Nanobody replacements against an XRE-family helix-turn-helix regulator

Target, a transcriptional regulator from Planctomycetota: MKQVDVKAKFGQRLRDIRNQMGWSQEHLAAVVGLDRSYVGGVERGERNISIENICKLAEALEINPAVLFEQWGT

Starting nanobody: QVKLEESGGGSVQAGGSLRLSCAASGHISSIHSMGWFRQVPGKEREGVARIFSRSGRTWYADSVRDRFTISQDNAKNTVYLQMNSLKLEDTAIYYCTLLAGPEDYPFYLWFVWGQGTQVTVSS

The two are predicted to dock like this:
Amino acid sequence: MKQVDVKAKFGQRLRDIRNQMGWSQEHLAAVVGLDRSYVGGVERGERNISIENICKLAEALEINPAVLFEQWGT
Amino acid sequence: QVKLEESGGGSVQAGGSLRLSCAASGHISSIHSMGWFRQVPGKEREGVARIFSRSGRTWYADSVRDRFTISQDNAKNTVYLQMNSLKLEDTAIYYCTLLAGPEDYPFYLWFVWGQGTQVTVSS
Repeated sequence: MKQVDVKAKFGQRLRDIRNQMGWSQEHLAAVVGLDRSYVGGVERGERNISIENICKLAEALEINPAVLFEQWGT
Repeated sequence: QVKLEESGGGSVQAGGSLRLSCAASGHISSIHSMGWFRQVPGKEREGVARIFSRSGRTWYADSVRDRFTISQDNAKNTVYLQMNSLKLEDTAIYYCTLLAGPEDYPFYLWFVWGQGTQVTVSS
């Protein structure tokens, strides 16, 4: 079984949810208190996001953190 | 299995007001949020406003802030968009959107779009 690129899968999931909200990367970053460039890097799968930042994203989006790990497709 | 029905669109002169409504029906277990996107033909859809159902927290695009107000009636699964001080650039198809999931598995969310309602602002 090929190994899943988890940073890419997480990043795409975050981007999908953000787009469904109608939010820009700048708005999401502002609500969470992160740099827009950091949020962009996470969405592109370029950053290994910390558990603390995952939970901050979930709080800003008013979702359970587990939502960010669902519907990745395999 | 979930349907969104928009109403309240139409034509109005610049500076006027319109009120959009969107009712959700069907098998809806848990609503996360409802909101509005709009699309000018030939352009990408853009977010307009969203309300988080449990907290009541609202979000607005910068282009509509202070002119548009989103509200909800959770007992009716309905969201409203009051559009005041309308401008020519507000002319678009307005789509109601819903983000929801099953009650017994709150980690799975799905996104539903309405069919859209035309808003036309003229001078």

The site spans the target's Gln20–Trp23 stretch, His27 and Ala60–Gln71, and the nanobody meets it with all three CDRs and framework Phe37. Numbering is sequential along each chain rather than by an antibody scheme, and residues are the nanobody's unless assigned to the target. Every structure and effect on binding here is computed, not measured. Each mutant is built on and compared with the reference, the best design so far.

1. Q: What do p.Tyr108Ile and p.Phe111Thr do in CDR3? A: Predicted binding is stronger, and this mutant becomes the reference. Ile108 rests against target Gln71, as tyrosine did. Thr111 trades a ring contact for a hydrogen bond to target Gln20, while Leu99 now reaches target Gln20 and Met21. A small hydroxyl group plausibly suits that glutamine's amide, though neither replacement is tested alone.

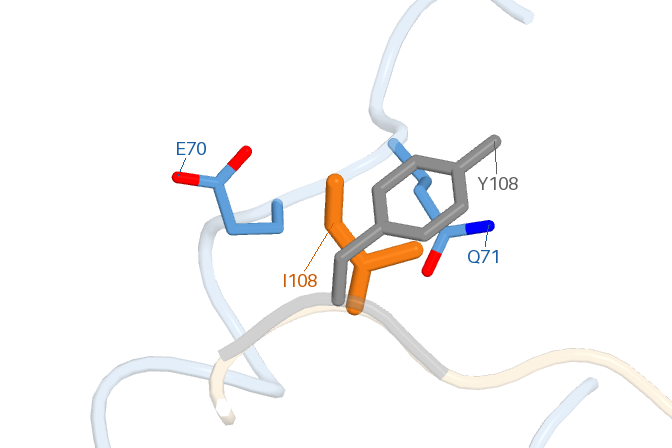
Position 108 in p.Tyr108Ile near target Glu70 and Gln71, with the old side chain gray, the new orange and target residues blue. Each close-up shows one of several predicted models, with close polar atoms joined by dashes; the description keeps to bonds found in a majority of the models.

2. Q: How does p.Arg57Leu with p.Leu99Glu fare? A: Predicted binding is far weaker, with no dependable placement on the target. In CDR2, leucine cannot reproduce Arg57's salt bridge to target Glu62 or its hydrogen bond to target Ala60's backbone. Glu99 would also bring charge beside the target's nonpolar Met21.

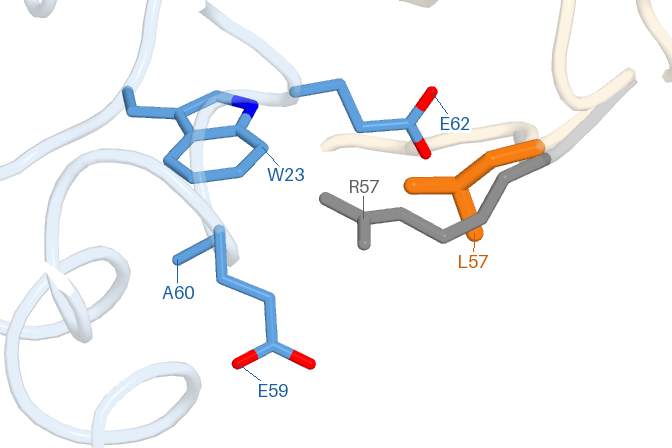
The p.Arg57Leu replacement, overlaid on the reference pose, near target Ala60 and Glu62.

3. Q: What follows from p.Phe107Trp and p.Ile108Leu? A: Predicted binding is essentially unchanged, so the reference stays. The ring at 107 moves from target Asn64 and Ala66 to Glu70, and Leu108 lets go of target Gln71. Tyr105 loses target Glu70, and Arg50 its hydrogen bond to target Gln20. These contacts appear dispensable or compensated.

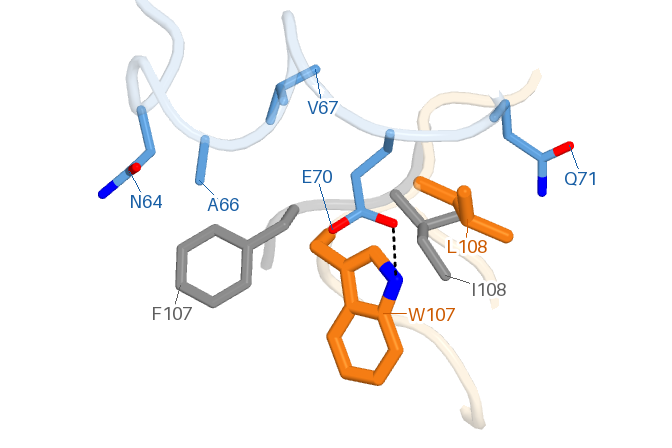
The p.Phe107Trp and p.Ile108Leu replacements near target Asn64, Ala66, Glu70 and Gln71.

4. Q: What about p.Ser55Pro, p.Leu99Pro and p.Ile108Val? A: Predicted binding is much weaker, and the pose is uncertain. Proline lacks the hydroxyl that Ser55 offers target Glu62, and either proline could distort its loop. Valine shortens the reach toward target Gln71.

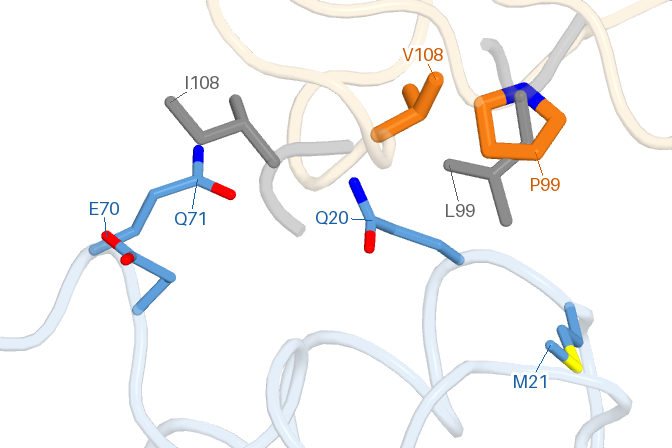
The p.Ile108Val and p.Leu99Pro replacements, overlaid on the reference pose, near target Gln20, Met21 and Gln71.

5. Q: How does CDR2 respond to p.Ser55His, p.Arg57Phe and p.Trp59Met? A: The mutant has far weaker predicted binding and no reliable pose. It alters both the serine and arginine that hold target Glu62 and removes the broad ring covering target Gly22, Trp23 and His27. Any of these could matter.

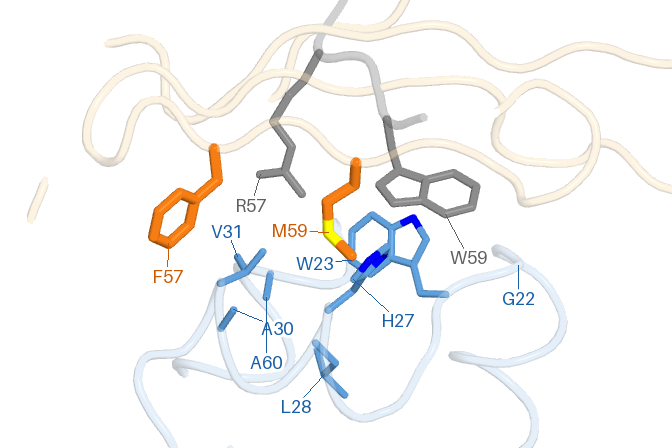
The p.Trp59Met and p.Arg57Phe replacements near target Gly22, Trp23, His27 and Ala60.

6. Q: What happens with p.Ser55Ala and p.Tyr105Asp? A: Predicted binding weakens sharply. Ala55 cannot hydrogen-bond to target Glu62, and Asp105 gives up tyrosine's hydrogen bond and packing with target Glu70. Phe52 also slips off target Leu61. Losing donors to both glutamates is a plausible cause.

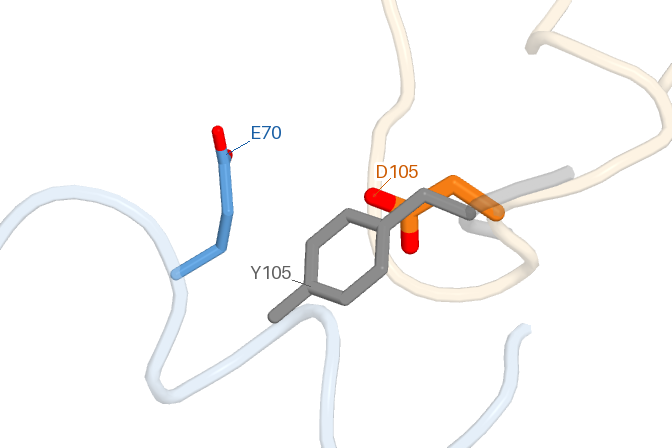
The p.Tyr105Asp replacement near target Glu70.

7. Q: How do p.Leu99Thr, p.Tyr105Ala and p.Leu109Phe compare? A: Predicted binding is far weaker, and the complex cannot be placed with confidence. Threonine offers target Gln20 and Met21 less surface, alanine cannot bond to target Glu70, and phenylalanine adds bulk by target Val67. Their effects cannot be separated.

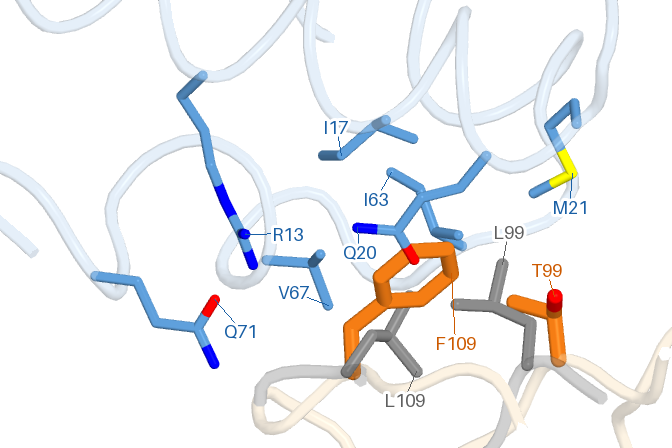
The p.Leu109Phe and p.Leu99Thr replacements near target Gln20, Met21 and Val67.

8. Q: What results from p.Arg50Tyr and p.Phe107Glu? A: Much weaker binding is predicted. In CDR2, Tyr50 still touches target Met21 but lacks arginine's hydrogen bonds to the target backbone at Gln20 and Met21. Glu107 lies against target Ala66, Val67 and Glu70, where the neighboring negative charges probably repel.

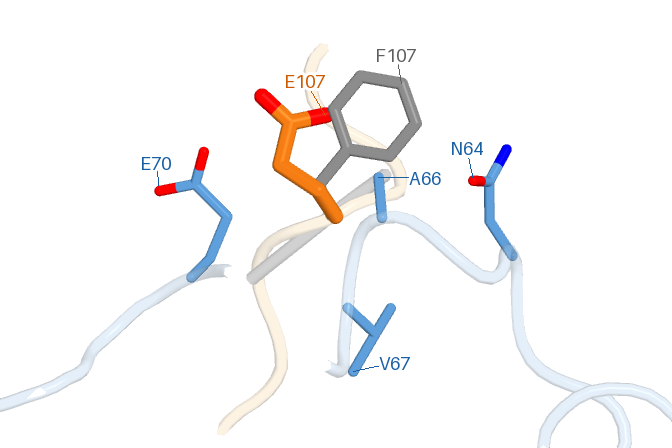
The p.Phe107Glu replacement near target Asn64, Ala66, Val67 and Glu70.

9. Q: What is the effect of p.Arg50Phe, p.Ile108Asp and p.Leu109Phe? A: Predicted binding is far weaker. Phe50 keeps target Met21 but cannot donate side-chain hydrogen bonds, and Asp108 only grazes target Gln71. Phe109 spreads over target Ile17, Ile63 and Val67 while losing the backbone hydrogen bond to target Gln71. The wider hydrophobic contact apparently fails to offset the losses.

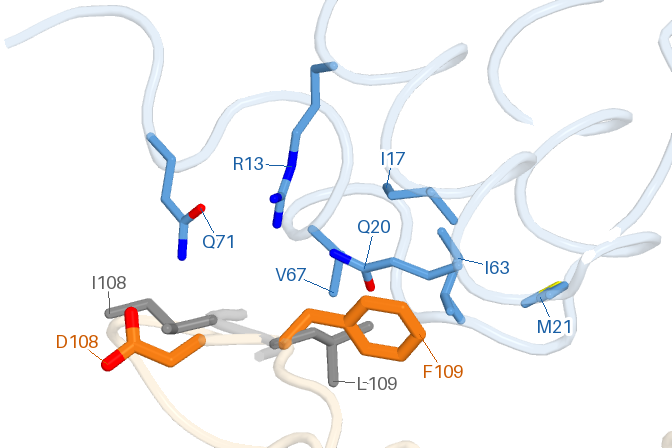
The p.Leu109Phe and p.Ile108Asp replacements near target Ile17, Ile63, Val67 and Gln71.

10. Q: Where do p.Phe52Pro and p.Arg57Tyr lead? A: To far weaker predicted binding, without a trustworthy pose. CDR2 gives up both the ring lying across target Met21, Trp23, Leu61 and Glu62 and the positive charge paired with that glutamate.

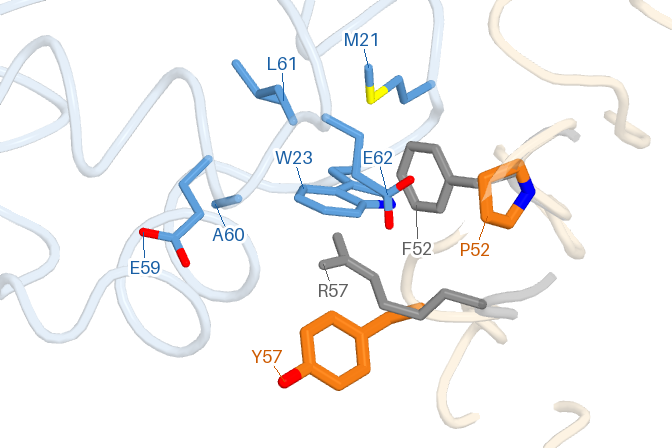
The p.Arg57Tyr and p.Phe52Pro replacements, overlaid on the reference pose, near target Met21, Trp23, Leu61 and Glu62.

11. Q: How do p.Phe52Arg and p.Tyr105Asn perform? A: Predicted binding is much weaker. Arg52 gains a salt bridge and a backbone hydrogen bond with target Glu62 but abandons target Met21, Trp23 and Leu61. Arg57 loses its bond to target Ala60, and Asn105 does not hold target Glu70. Extra charge seems a poor exchange for nonpolar coverage.

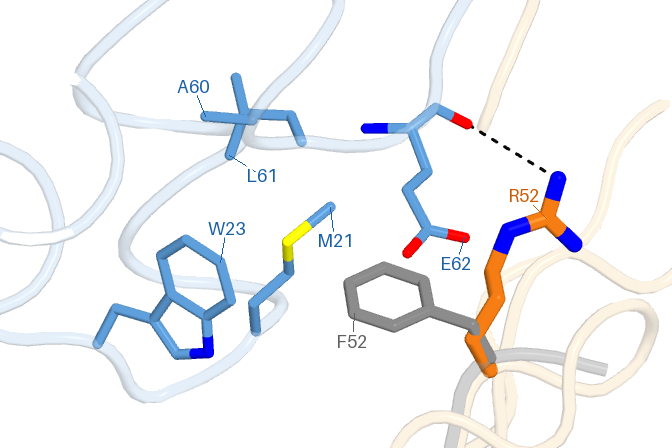
The p.Phe52Arg replacement near target Met21, Trp23, Leu61 and Glu62.

12. Q: What do p.Phe52Tyr, p.Ser55Arg and p.Pro106Phe change? A: They leave predicted binding far weaker. Tyr52 hydrogen-bonds to and leans on target Trp23 but leaves target Met21, Leu61 and Glu62, perhaps repositioned by its hydroxyl. Arg55, despite its charge, only skims target Glu62 where serine made a hydrogen bond. Position 106 remains marginal to target Val67.

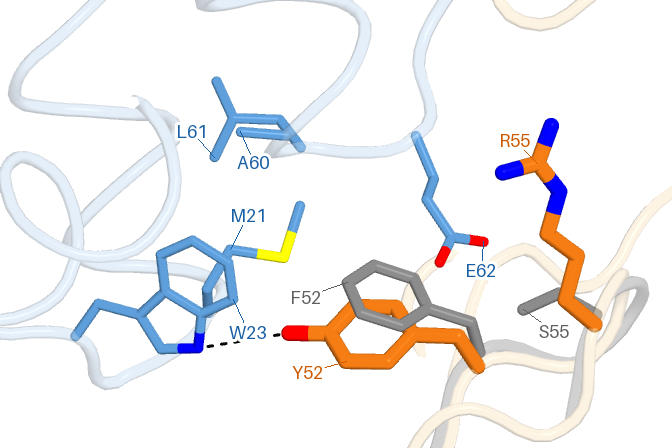
The p.Phe52Tyr and p.Ser55Arg replacements near target Met21, Trp23, Leu61 and Glu62.

13. Q: What comes of p.Thr97Gly, p.Tyr105Val and p.Pro106Val? A: Predicted binding is again much weaker. Val105 loses target Glu70, while Phe37 and Phe52 lose target Gln20 and Leu61, respectively. Thr97 and Pro106 had little or no target contact, so contacts explain this only partly; CDR3's shape may change.

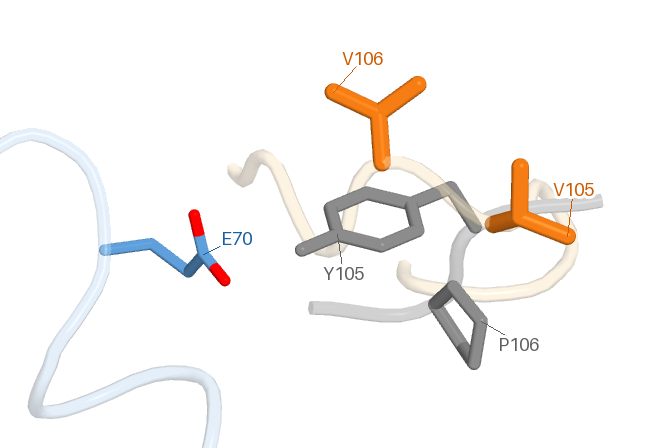
The p.Tyr105Val and p.Pro106Val replacements near target Glu70.

14. Q: How does p.Arg50Ile with p.Leu109Ile turn out? A: The prediction is far weaker binding. Ile109 preserves leucine's contacts with target Val67 and Gln71. Ile50 touches target Met21 but forfeits arginine's hydrogen bonds, and Thr111 loses its bond to target Gln20. Position 50 is the likelier cause, though it is not isolated.

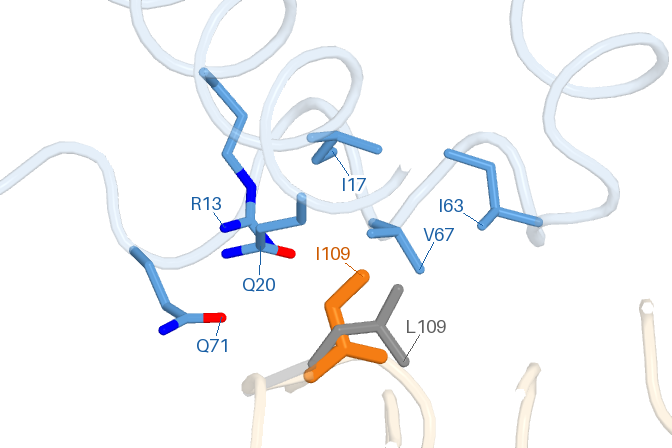
The p.Leu109Ile replacement near target Ile17, Val67 and Gln71.

15. Q: What do p.His32Tyr and p.Phe107Asn produce? A: Predicted binding is much weaker. In CDR1, His32 touches target Met21 and hydrogen-bonds to the target backbone at Leu61 and Glu62; the larger tyrosine merely brushes Glu62. Asn107 leaves target Asn64, keeps target Ala66 and bonds to target Glu70, which Tyr105 releases.

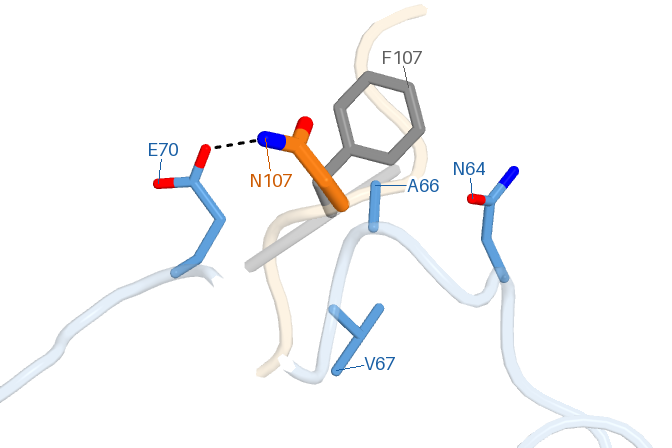
The p.Phe107Asn replacement near target Asn64, Ala66, Val67 and Glu70.

16. Q: What happens with p.Leu99Tyr, p.Phe107Asn and p.Trp110Ile? A: Predicted binding is stronger, and this mutant becomes the reference. Tyr99 retains leucine's packing against target Gln20 and Met21 and adds a hydrogen bond to that glutamine, a plausible source of the gain. Asn107 keeps only target Ala66, and position 110 loses its faint touch on target Gln20. Ile108 gains target Glu70, while Tyr105's hydrogen bond there and Arg50's to target Met21 disappear. Asn107's presence here suggests that p.His32Tyr drove mutant 15's decline.

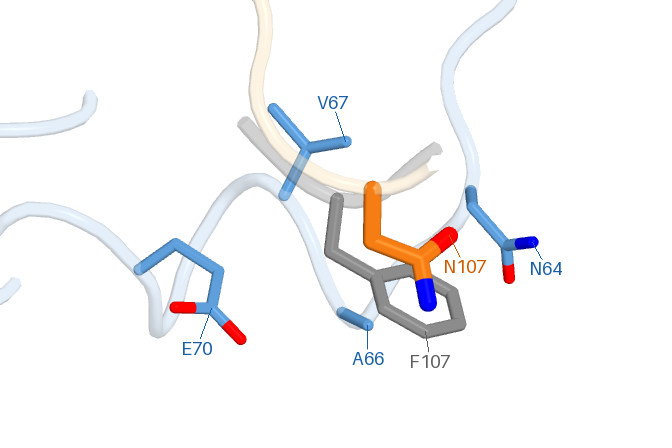
The p.Phe107Asn replacement beside target Asn64, Ala66, Val67 and Glu70.

Mutant 16 is best overall, with a confidently modelled interface. It carries p.Leu99Tyr, p.Phe107Asn, p.Tyr108Ile, p.Trp110Ile and p.Phe111Thr.

Final nanobody: QVKLEESGGGSVQAGGSLRLSCAASGHISSIHSMGWFRQVPGKEREGVARIFSRSGRTWYADSVRDRFTISQDNAKNTVYLQMNSLKLEDTAIYYCTLYAGPEDYPNILITVWGQGTQVTVSS

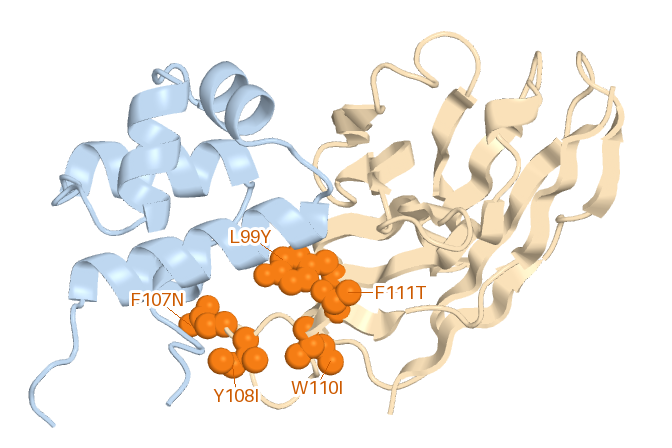
The final complex, with the target pale blue, the nanobody pale orange and side chains differing from the start as orange spheres.

What does this target want? Since replacements always come in groups, single-position preferences are inferences. Around target Gln20 and Met21, the predictions favor packing combined with hydrogen bonding: Arg50, Tyr99 and a small polar Thr111, alongside Phe37. Around target Ala60–Glu62, they favor His32 for the backbone, Ser55's hydroxyl and Arg57's positive charge. Aromatic Phe52 and Trp59 cover the surface around target Trp23, while aliphatic Ile108 and Leu109 meet target Gln71 and Val67. Position 107 accepts either a ring or a neutral amide.

The predictions disfavor removing Arg50 or Arg57, replacing His32, Phe52 or Ser55, introducing proline into these loops, and putting acidic side chains near target Met21 or Glu70. Tyr105 also looks worth keeping: its hydrogen bond is expendable, yet every mutant replacing it has much weaker predicted binding.